# Designing a minibinder against a barstar family protein

The binder covers a largely acidic surface on a barstar family protein from Tomitella. Helices on this face display aspartates and glutamates around a few aromatic side chains, and a glycine-rich loop and a strand lie at one edge. The binder has 65 residues and meets this surface with two helices.

Target sequence: MTEIEKFAAAGGHLVGVARPGDTGAGEVIVALESAGFAVSTVSAEHMHTVGGVFEEFSAALEFPDYFGNNKDAFDECMRELDEIVGEASGHAVVIRHASELLADEPDELEWFVDAFEFYGEHYGDAEVEFRVLLVVAPGEADGVQERWRDFGADPVELG

Starting binder: MERLSKEELKALYRERRIAFIEKLAAKMEKLEREGPESGSPIDEQDWADVYGWLYRWWKEMVALL

Predicted complex (target, then binder):
Amino acid sequence: MTEIEKFAAAGGHLVGVARPGDTGAGEVIVALESAGFAVSTVSAEHMHTVGGVFEEFSAALEFPDYFGNNKDAFDECMRELDEIVGEASGHAVVIRHASELLADEPDELEWFVDAFEFYGEHYGDAEVEFRVLLVVAPGEADGVQERWRDFGADPVELG
Amino acid sequence: MERLSKEELKALYRERRIAFIEKLAAKMEKLEREGPESGSPIDEQDWADVYGWLYRWWKEMVALL
Repeated sequence: MTEIEKFAAAGGHLVGVARPGDTGAGEVIVALESAGFAVSTVSAEHMHTVGGVFEEFSAALEFPDYFGNNKDAFDECMRELDEIVGEASGHAVVIRHASELLADEPDELEWFVDAFEFYGEHYGDAEVEFRVLLVVAPGEADGVQERWRDFGADPVELG
Repeated sequence: MERLSKEELKALYRERRIAFIEKLAAKMEKLEREGPESGSPIDEQDWADVYGWLYRWWKEMVALL
């Protein structure tokens, strides 16, 4: 199996990294969809702060009107993706321009990484796969992977 | 890659959960050791907020073991 096929398969890594374009992130998204993932896409261009994360996810994933724009509310919504974006074999969040994620609040990346690891464990307990795909320009991929590793993630490079 | 058996997947997910629980415990221990950045009420509240959500996540994950 290719690295992309492994990422989309049951038991695959939580975090993947791919370059933009049809032969990078595009191939990964096709593999995820073919494996039965519901794929949601956000842009870190709008997520330089935690508040930006809340706004971008709320808009892109259509969080309910009662969403309170705080970490506890975000956690509740991210644990209810079956209700929000629909039941699927897995849920994947594609983060475009991922080098910009929390660029104005870099210490908050630790929270983001820990939160998404928790969501992976939450869904895994229900036998639902969960993935984060970081879309990163080739010149920035090493730096993004190193920052995520510093907070305990194990990103896999997909192309 | 060969597809994992049901038993292999179960073992993998349990291993991942235990590793995550240990990571959360280590983060809480570090916060306890270091304390807030200053004695200001703002820094004490930030410390408590971070500790509180780590503790809640940890408690939920341990309950699933």

All structures and binding effects described here come from computer prediction, and none from a laboratory experiment.

At the start, binder helix 1 runs from the target loop at A10 to G12 across to target E110 and D114. Helix 2 faces target K71, D72, D75 and R79, and both helices touch target F118. Each round makes one or more substitutions in the template, the best binder so far, and is compared with it. Position numbers always refer to the binder.

## Helix 1 and the glycine-rich loop

Round 1 changes R to S at position 16, in helix 1, and the design is predicted to bind far worse. The arginine hydrogen-bonds to the backbone of target G11 and G12, whereas serine bonds to target E121. Glycines leave their backbone accessible to a long hydrogen-bond donor, and serine is probably too short to hold this loop.

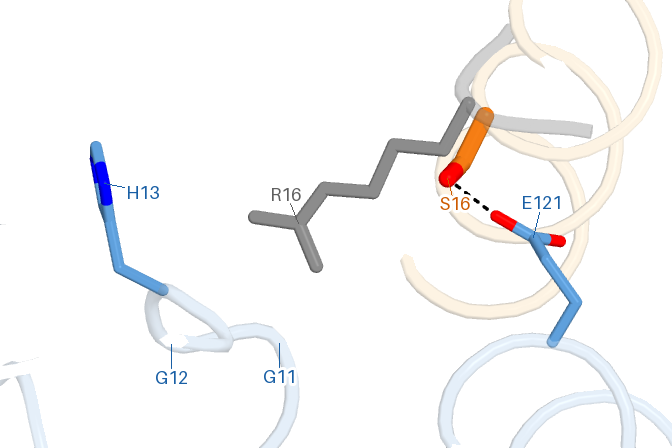
R to S at position 16, with the old side chain in gray, the new one in orange, and target G11, G12, H13 and E121 in blue. The close-ups each come from a single predicted structure, whose polar contacts are dashed; only those that persist from model to model count as bonds in the text.

Round 2 pairs F to L at position 20 with K to Y at position 27, both in helix 1. Predicted binding is far worse. In the template, binder F20 lies against target E117, F118 and E121, and binder K27 forms salt bridges with target E110 and D114. The variant cannot be placed reliably on the target. Losing the broad ring, the positive charge or both could be responsible.

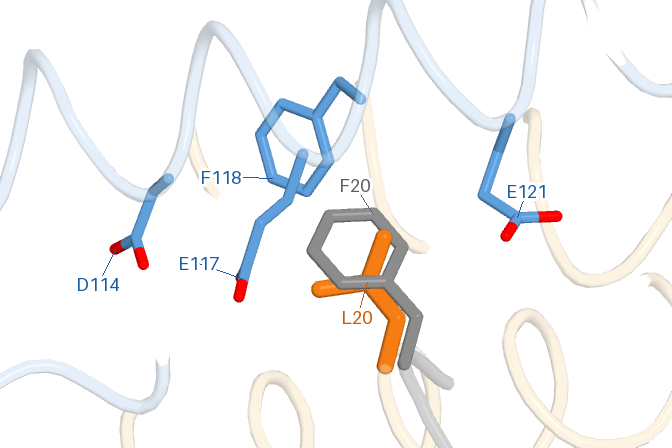
F to L at position 20, with target D114, E117, F118 and E121.

With Y to R at position 13, also in helix 1, round 3 is predicted to bind better. Tyrosine rests on target G11 and hydrogen-bonds to its backbone and to target E129. Arginine leaves G11, lies along target G124 and E127, and forms a salt bridge with E129. A charged partner seems to suit this acidic edge better than a hydroxyl. This design becomes the template.

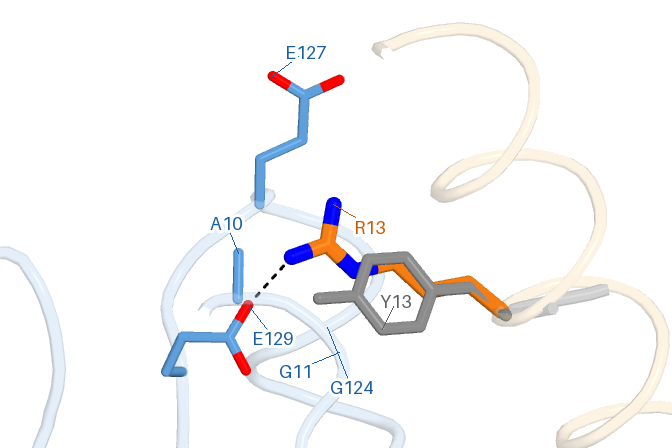
Y to R at position 13, with target G11, G124, E127 and E129.

Round 4 combines L to T at position 12 with R to M at position 13, and is predicted to bind far worse. Threonine gives up the leucine's contact with target G11. Methionine still touches target G124 but cannot form a salt bridge with E129. Two neighboring contacts go at once, so their costs cannot be separated.

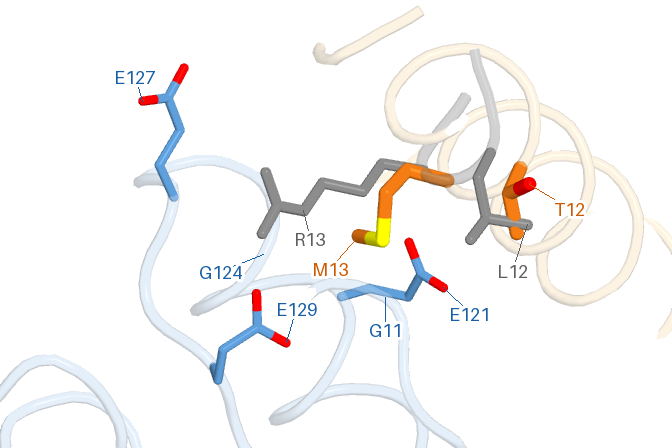
R to M at position 13 and L to T at position 12, with target G11, G124, E127 and E129.

## Both helices across the acidic face

Round 5 makes four substitutions: L to G at position 12, R to K at position 13, R to Q at position 16 and, in helix 2, M to L at position 61. The design is predicted to bind far worse. Positions 12 and 16 lose their hold on the glycine-rich loop. Lysine keeps the positive charge, yet only grazes target E121 and G124 and makes no bridge to E129. Leucine at 61 sits on target F118 and E121 as methionine does, so the helix 1 changes are the likelier cause.

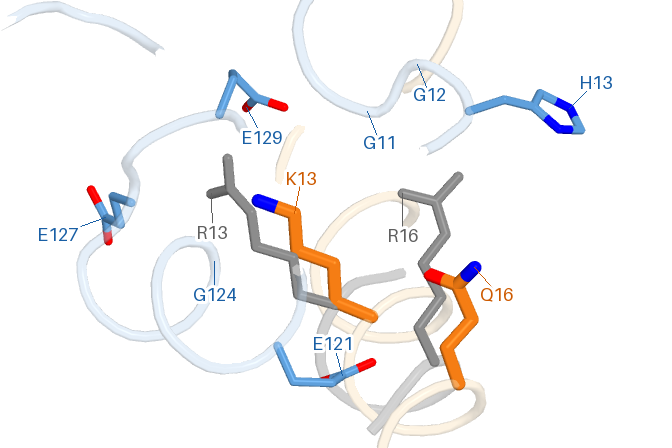
R to K at position 13 and R to Q at position 16, with target G11, G12, E121, G124 and E129.

In round 6, R to T at position 13 and L to Y at position 64 give worse predicted binding. The short threonine has no lasting contact with the target, while tyrosine, near the end of helix 2, rests on target D125 as leucine does. The missing arginine contacts are a plausible explanation, though the pair does not isolate them.

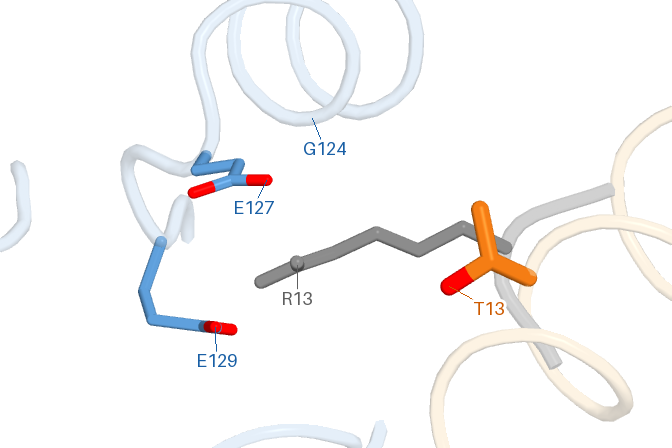
R to T at position 13, with target G124, E127 and E129.

Round 7 changes M to Y at position 1, R to I at position 3, F to R at position 20 and W to S at position 53. Binding is predicted to be far worse. In the binder's opening loop, tyrosine settles against target M1 and A9, and isoleucine loses a faint contact with target M1.

Arginine at 20 gains salt bridges to target D114 and E117 but abandons F118 and E121. Serine at 53, in helix 2, loses the tryptophan's contact with target W111. New salt bridges apparently do not make up for the lost aromatic packing, although no single substitution can be blamed.

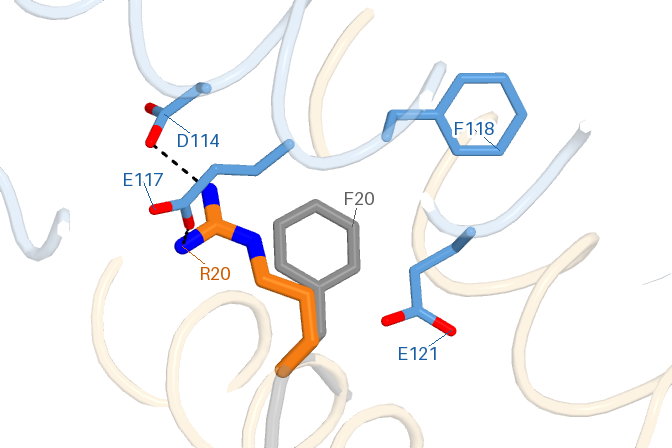
F to R at position 20, with target D114, E117, F118 and E121.

Round 8 brings E to K at position 37 and W to Y at position 57, and is predicted to bind better. The tyrosine, in helix 2, keeps the tryptophan's hydrogen bond to target D75 and its contacts with D114, A115 and F118, and now also lies against D75. The lysine, in the loop between the binder's helices, just brushes target D107, where glutamate had no stable contact. A closer ring fit could help, as could less negative charge near an acidic target. Both substitutions enter the template.

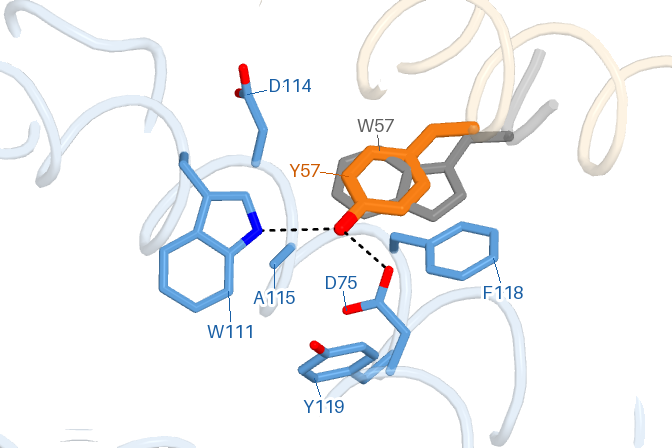
W to Y at position 57, with target D75, D114, A115 and F118.

## The start of helix 1

Round 9 changes L to N at position 9, and predicted binding is far worse. Leucine makes a nonpolar contact with target A10, while asparagine only skims A10, G11 and E129. The two side chains are similar in size, which suggests that the alanine's methyl group needs a hydrophobic partner.

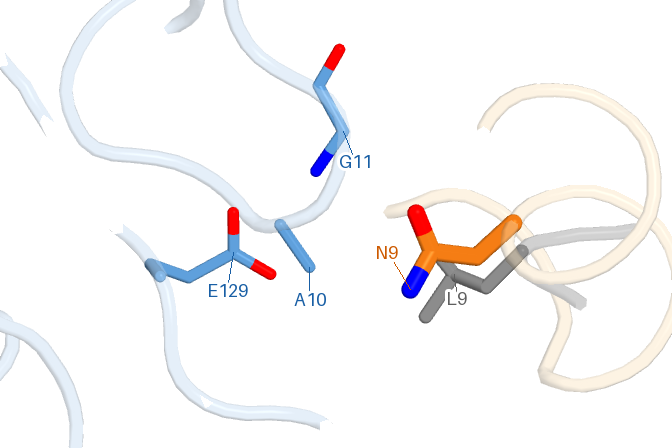
L to N at position 9, with target A10, G11 and E129.

Round 10 tries L to G at position 9. This design is also predicted to bind far worse. Glycine loses target A10 and hardly reaches G11, and binder L12, R13 and K27 each lose some packing. Removing the leucine may loosen the seating of the whole helix, and glycine also tends to destabilize helices.

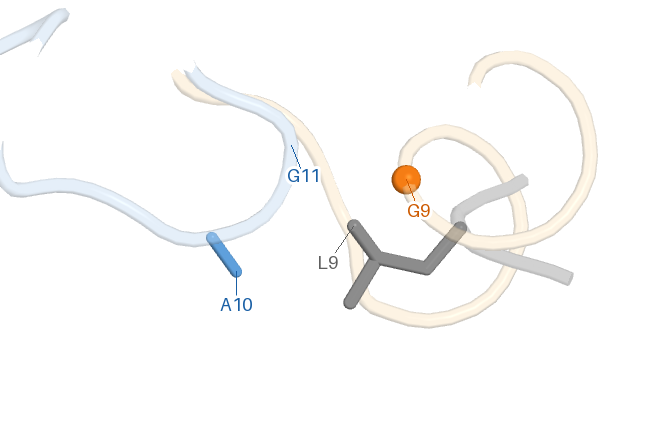
L to G at position 9, with target A10 and G11.

## The charged rim of the interface

With K to R at position 23, in helix 1, round 11 is predicted to bind about as well as the template, which stays unchanged. Both residues form a salt bridge with target E117 and touch G152, though arginine lacks the lysine's hydrogen bond to the G152 backbone. They appear interchangeable here.

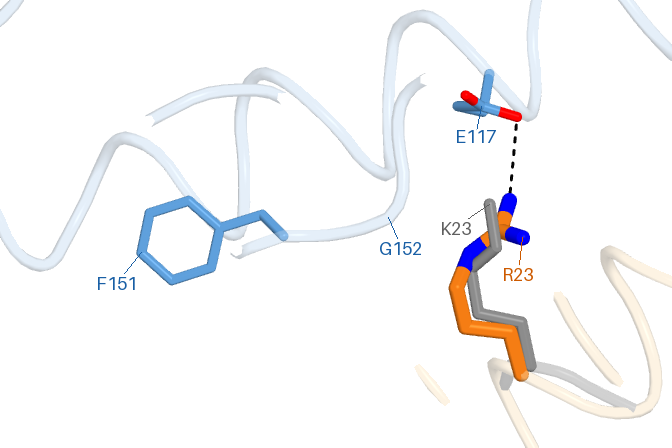
K to R at position 23, with target E117, F151 and G152.

Round 12 combines K to R at position 23 with three substitutions in helix 2: E to Y at position 44, W to R at position 53 and L to R at position 64. The design is predicted to bind better. Arginine at 53 trades packing against target E110 and W111 for a salt bridge with D72, despite lying against the positive target K71. Arginine at 64 keeps the contact with target D125 and adds a salt bridge to it.

Position 23 keeps its contacts, and neither residue at 44 holds the target. The binder's more positive overall charge may suit this acidic surface, but the gain cannot be assigned to one substitution. All four are carried forward.

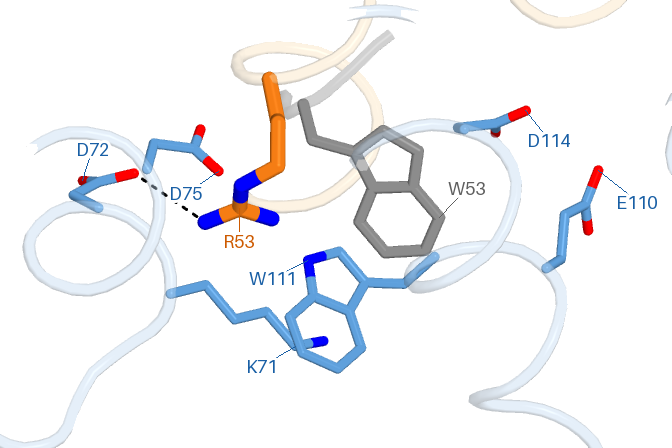
W to R at position 53, with target K71, D72, E110 and W111.

Round 13 changes R to L at position 23 and leaves predicted binding about the same. Leucine still touches target G152 but loses the hydrogen bond to it and the salt bridge with E117. Those polar contacts seem to add little, perhaps because water competes for them. The template keeps arginine.

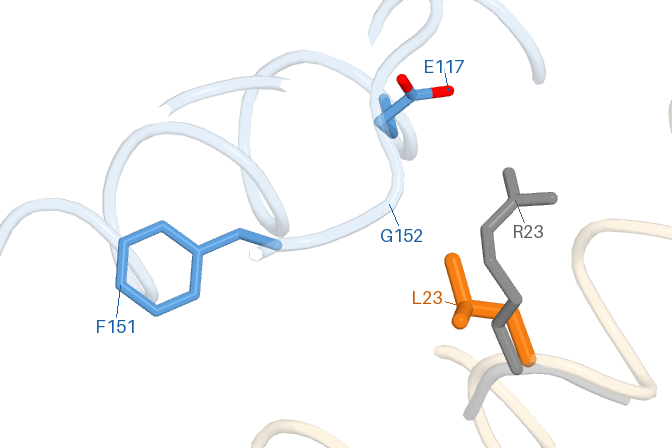
R to L at position 23, with target E117, F151 and G152.

In round 14, R to E at position 64 makes no appreciable difference to predicted binding, and the template stands. A salt bridge with target D125 gives way to two negative charges close together, so the contacts do not explain the result. A side chain at the end of a helix may have room to move.

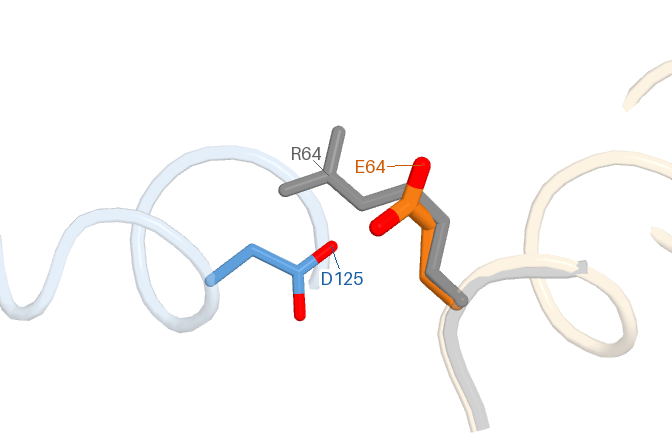
R to E at position 64, with target D125.

## The strand edge and helix 2

Round 15 changes R to Y at position 13, R to A at position 53, R to Q at position 56 and E to T at position 60. The variant is predicted to bind far worse. In the template, these four residues form salt bridges with target E129, D72, D72 and R79, respectively, and binder E60 also touches target F118. No dependable arrangement of the complex emerges for the variant. Removing so many charge pairs probably costs too much, but their individual shares are unknown.

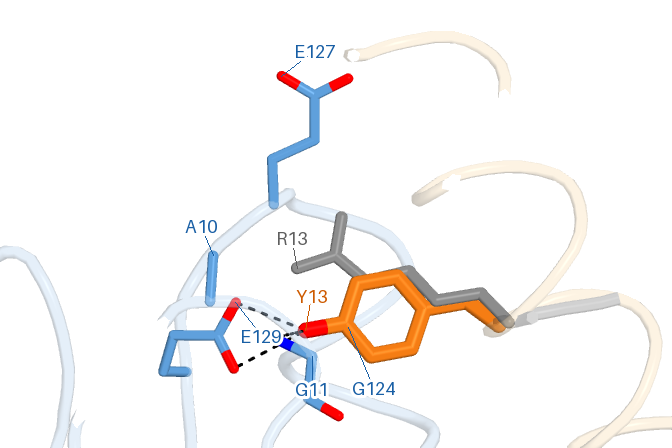
R to Y at position 13, with target A10, G11, G124, E127 and E129.

Round 16 pairs R to Y at position 13 with Y to E at position 44, and is predicted to bind worse. Tyrosine at 13 returns to target G11 and offers E129 a hydrogen bond in place of the salt bridge. Position 44 still has no stable target contact. The result agrees with the preference for arginine in round 3, although the added negative charge could contribute.

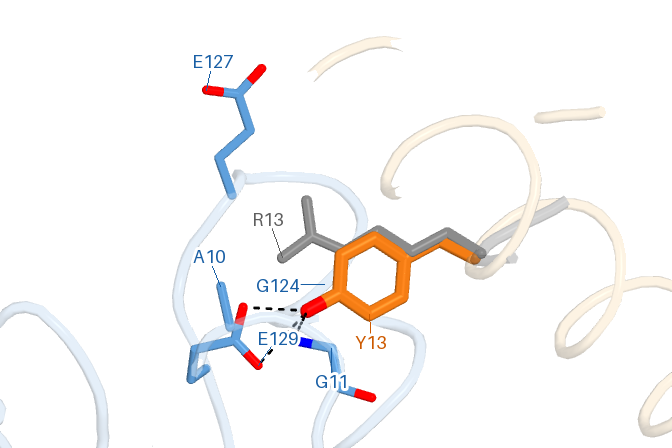
R to Y at position 13, shown beside target G11, G124, E127 and E129.

With R to H at position 64, round 17 is predicted to bind much like the template and does not replace it. Histidine loses the salt bridge and scarcely touches target D125. Together with round 14, this suggests that the bridge is dispensable.

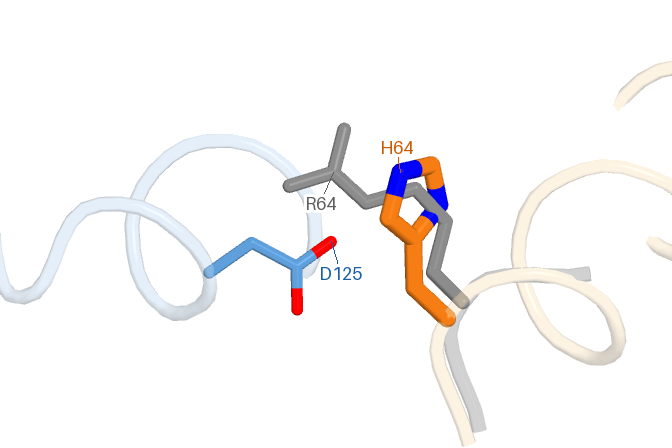
R to H at position 64, with target D125.

## The whole interface

The best design is the one from round 12, which is predicted to bind far better than the starting binder. It carries R13 from round 3, K37 and Y57 from round 8, and R23, Y44, R53 and R64 from round 12.

Final binder: MERLSKEELKALRRERRIAFIERLAAKMEKLEREGPKSGSPIDYQDWADVYGRLYRYWKEMVARL

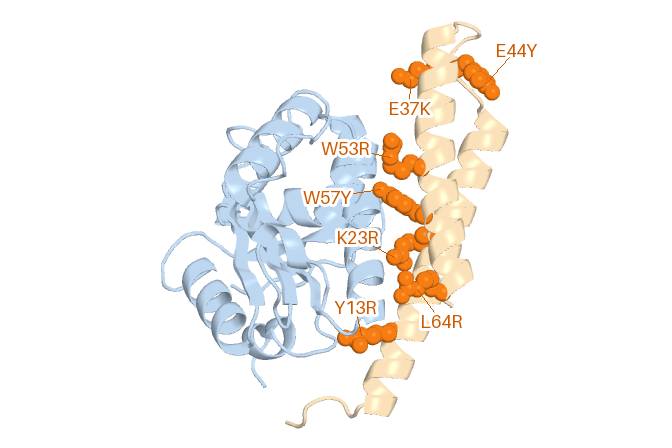
The final complex, with the target in pale blue, the binder in pale orange and the side chains that differ from the start as orange spheres.

The predictions most clearly favor three side chains on binder helix 1, each tested alone: a hydrophobic leucine at 9 against target A10, an arginine at 13 reaching target E129, and an arginine at 16 donating hydrogen bonds to the backbone of target G11 and G12.

Evidence for the rest comes from combined substitutions and is less certain. It favors aromatic rings at 20 and 57 against target F118, with the ring at 57 also hydrogen-bonding to target D75. Around them it favors complementary charges: binder K27 for target E110 and D114, binder R53 and R56 for target D72, and binder E60 for target R79. Positions 23 and 64 tolerate every single substitution tried.

The changes to avoid, by these predictions, are shortening the side chains that reach the glycine-rich loop and the strand, making position 9 polar, giving up aromatic packing against target F118, and removing several charge pairs at once.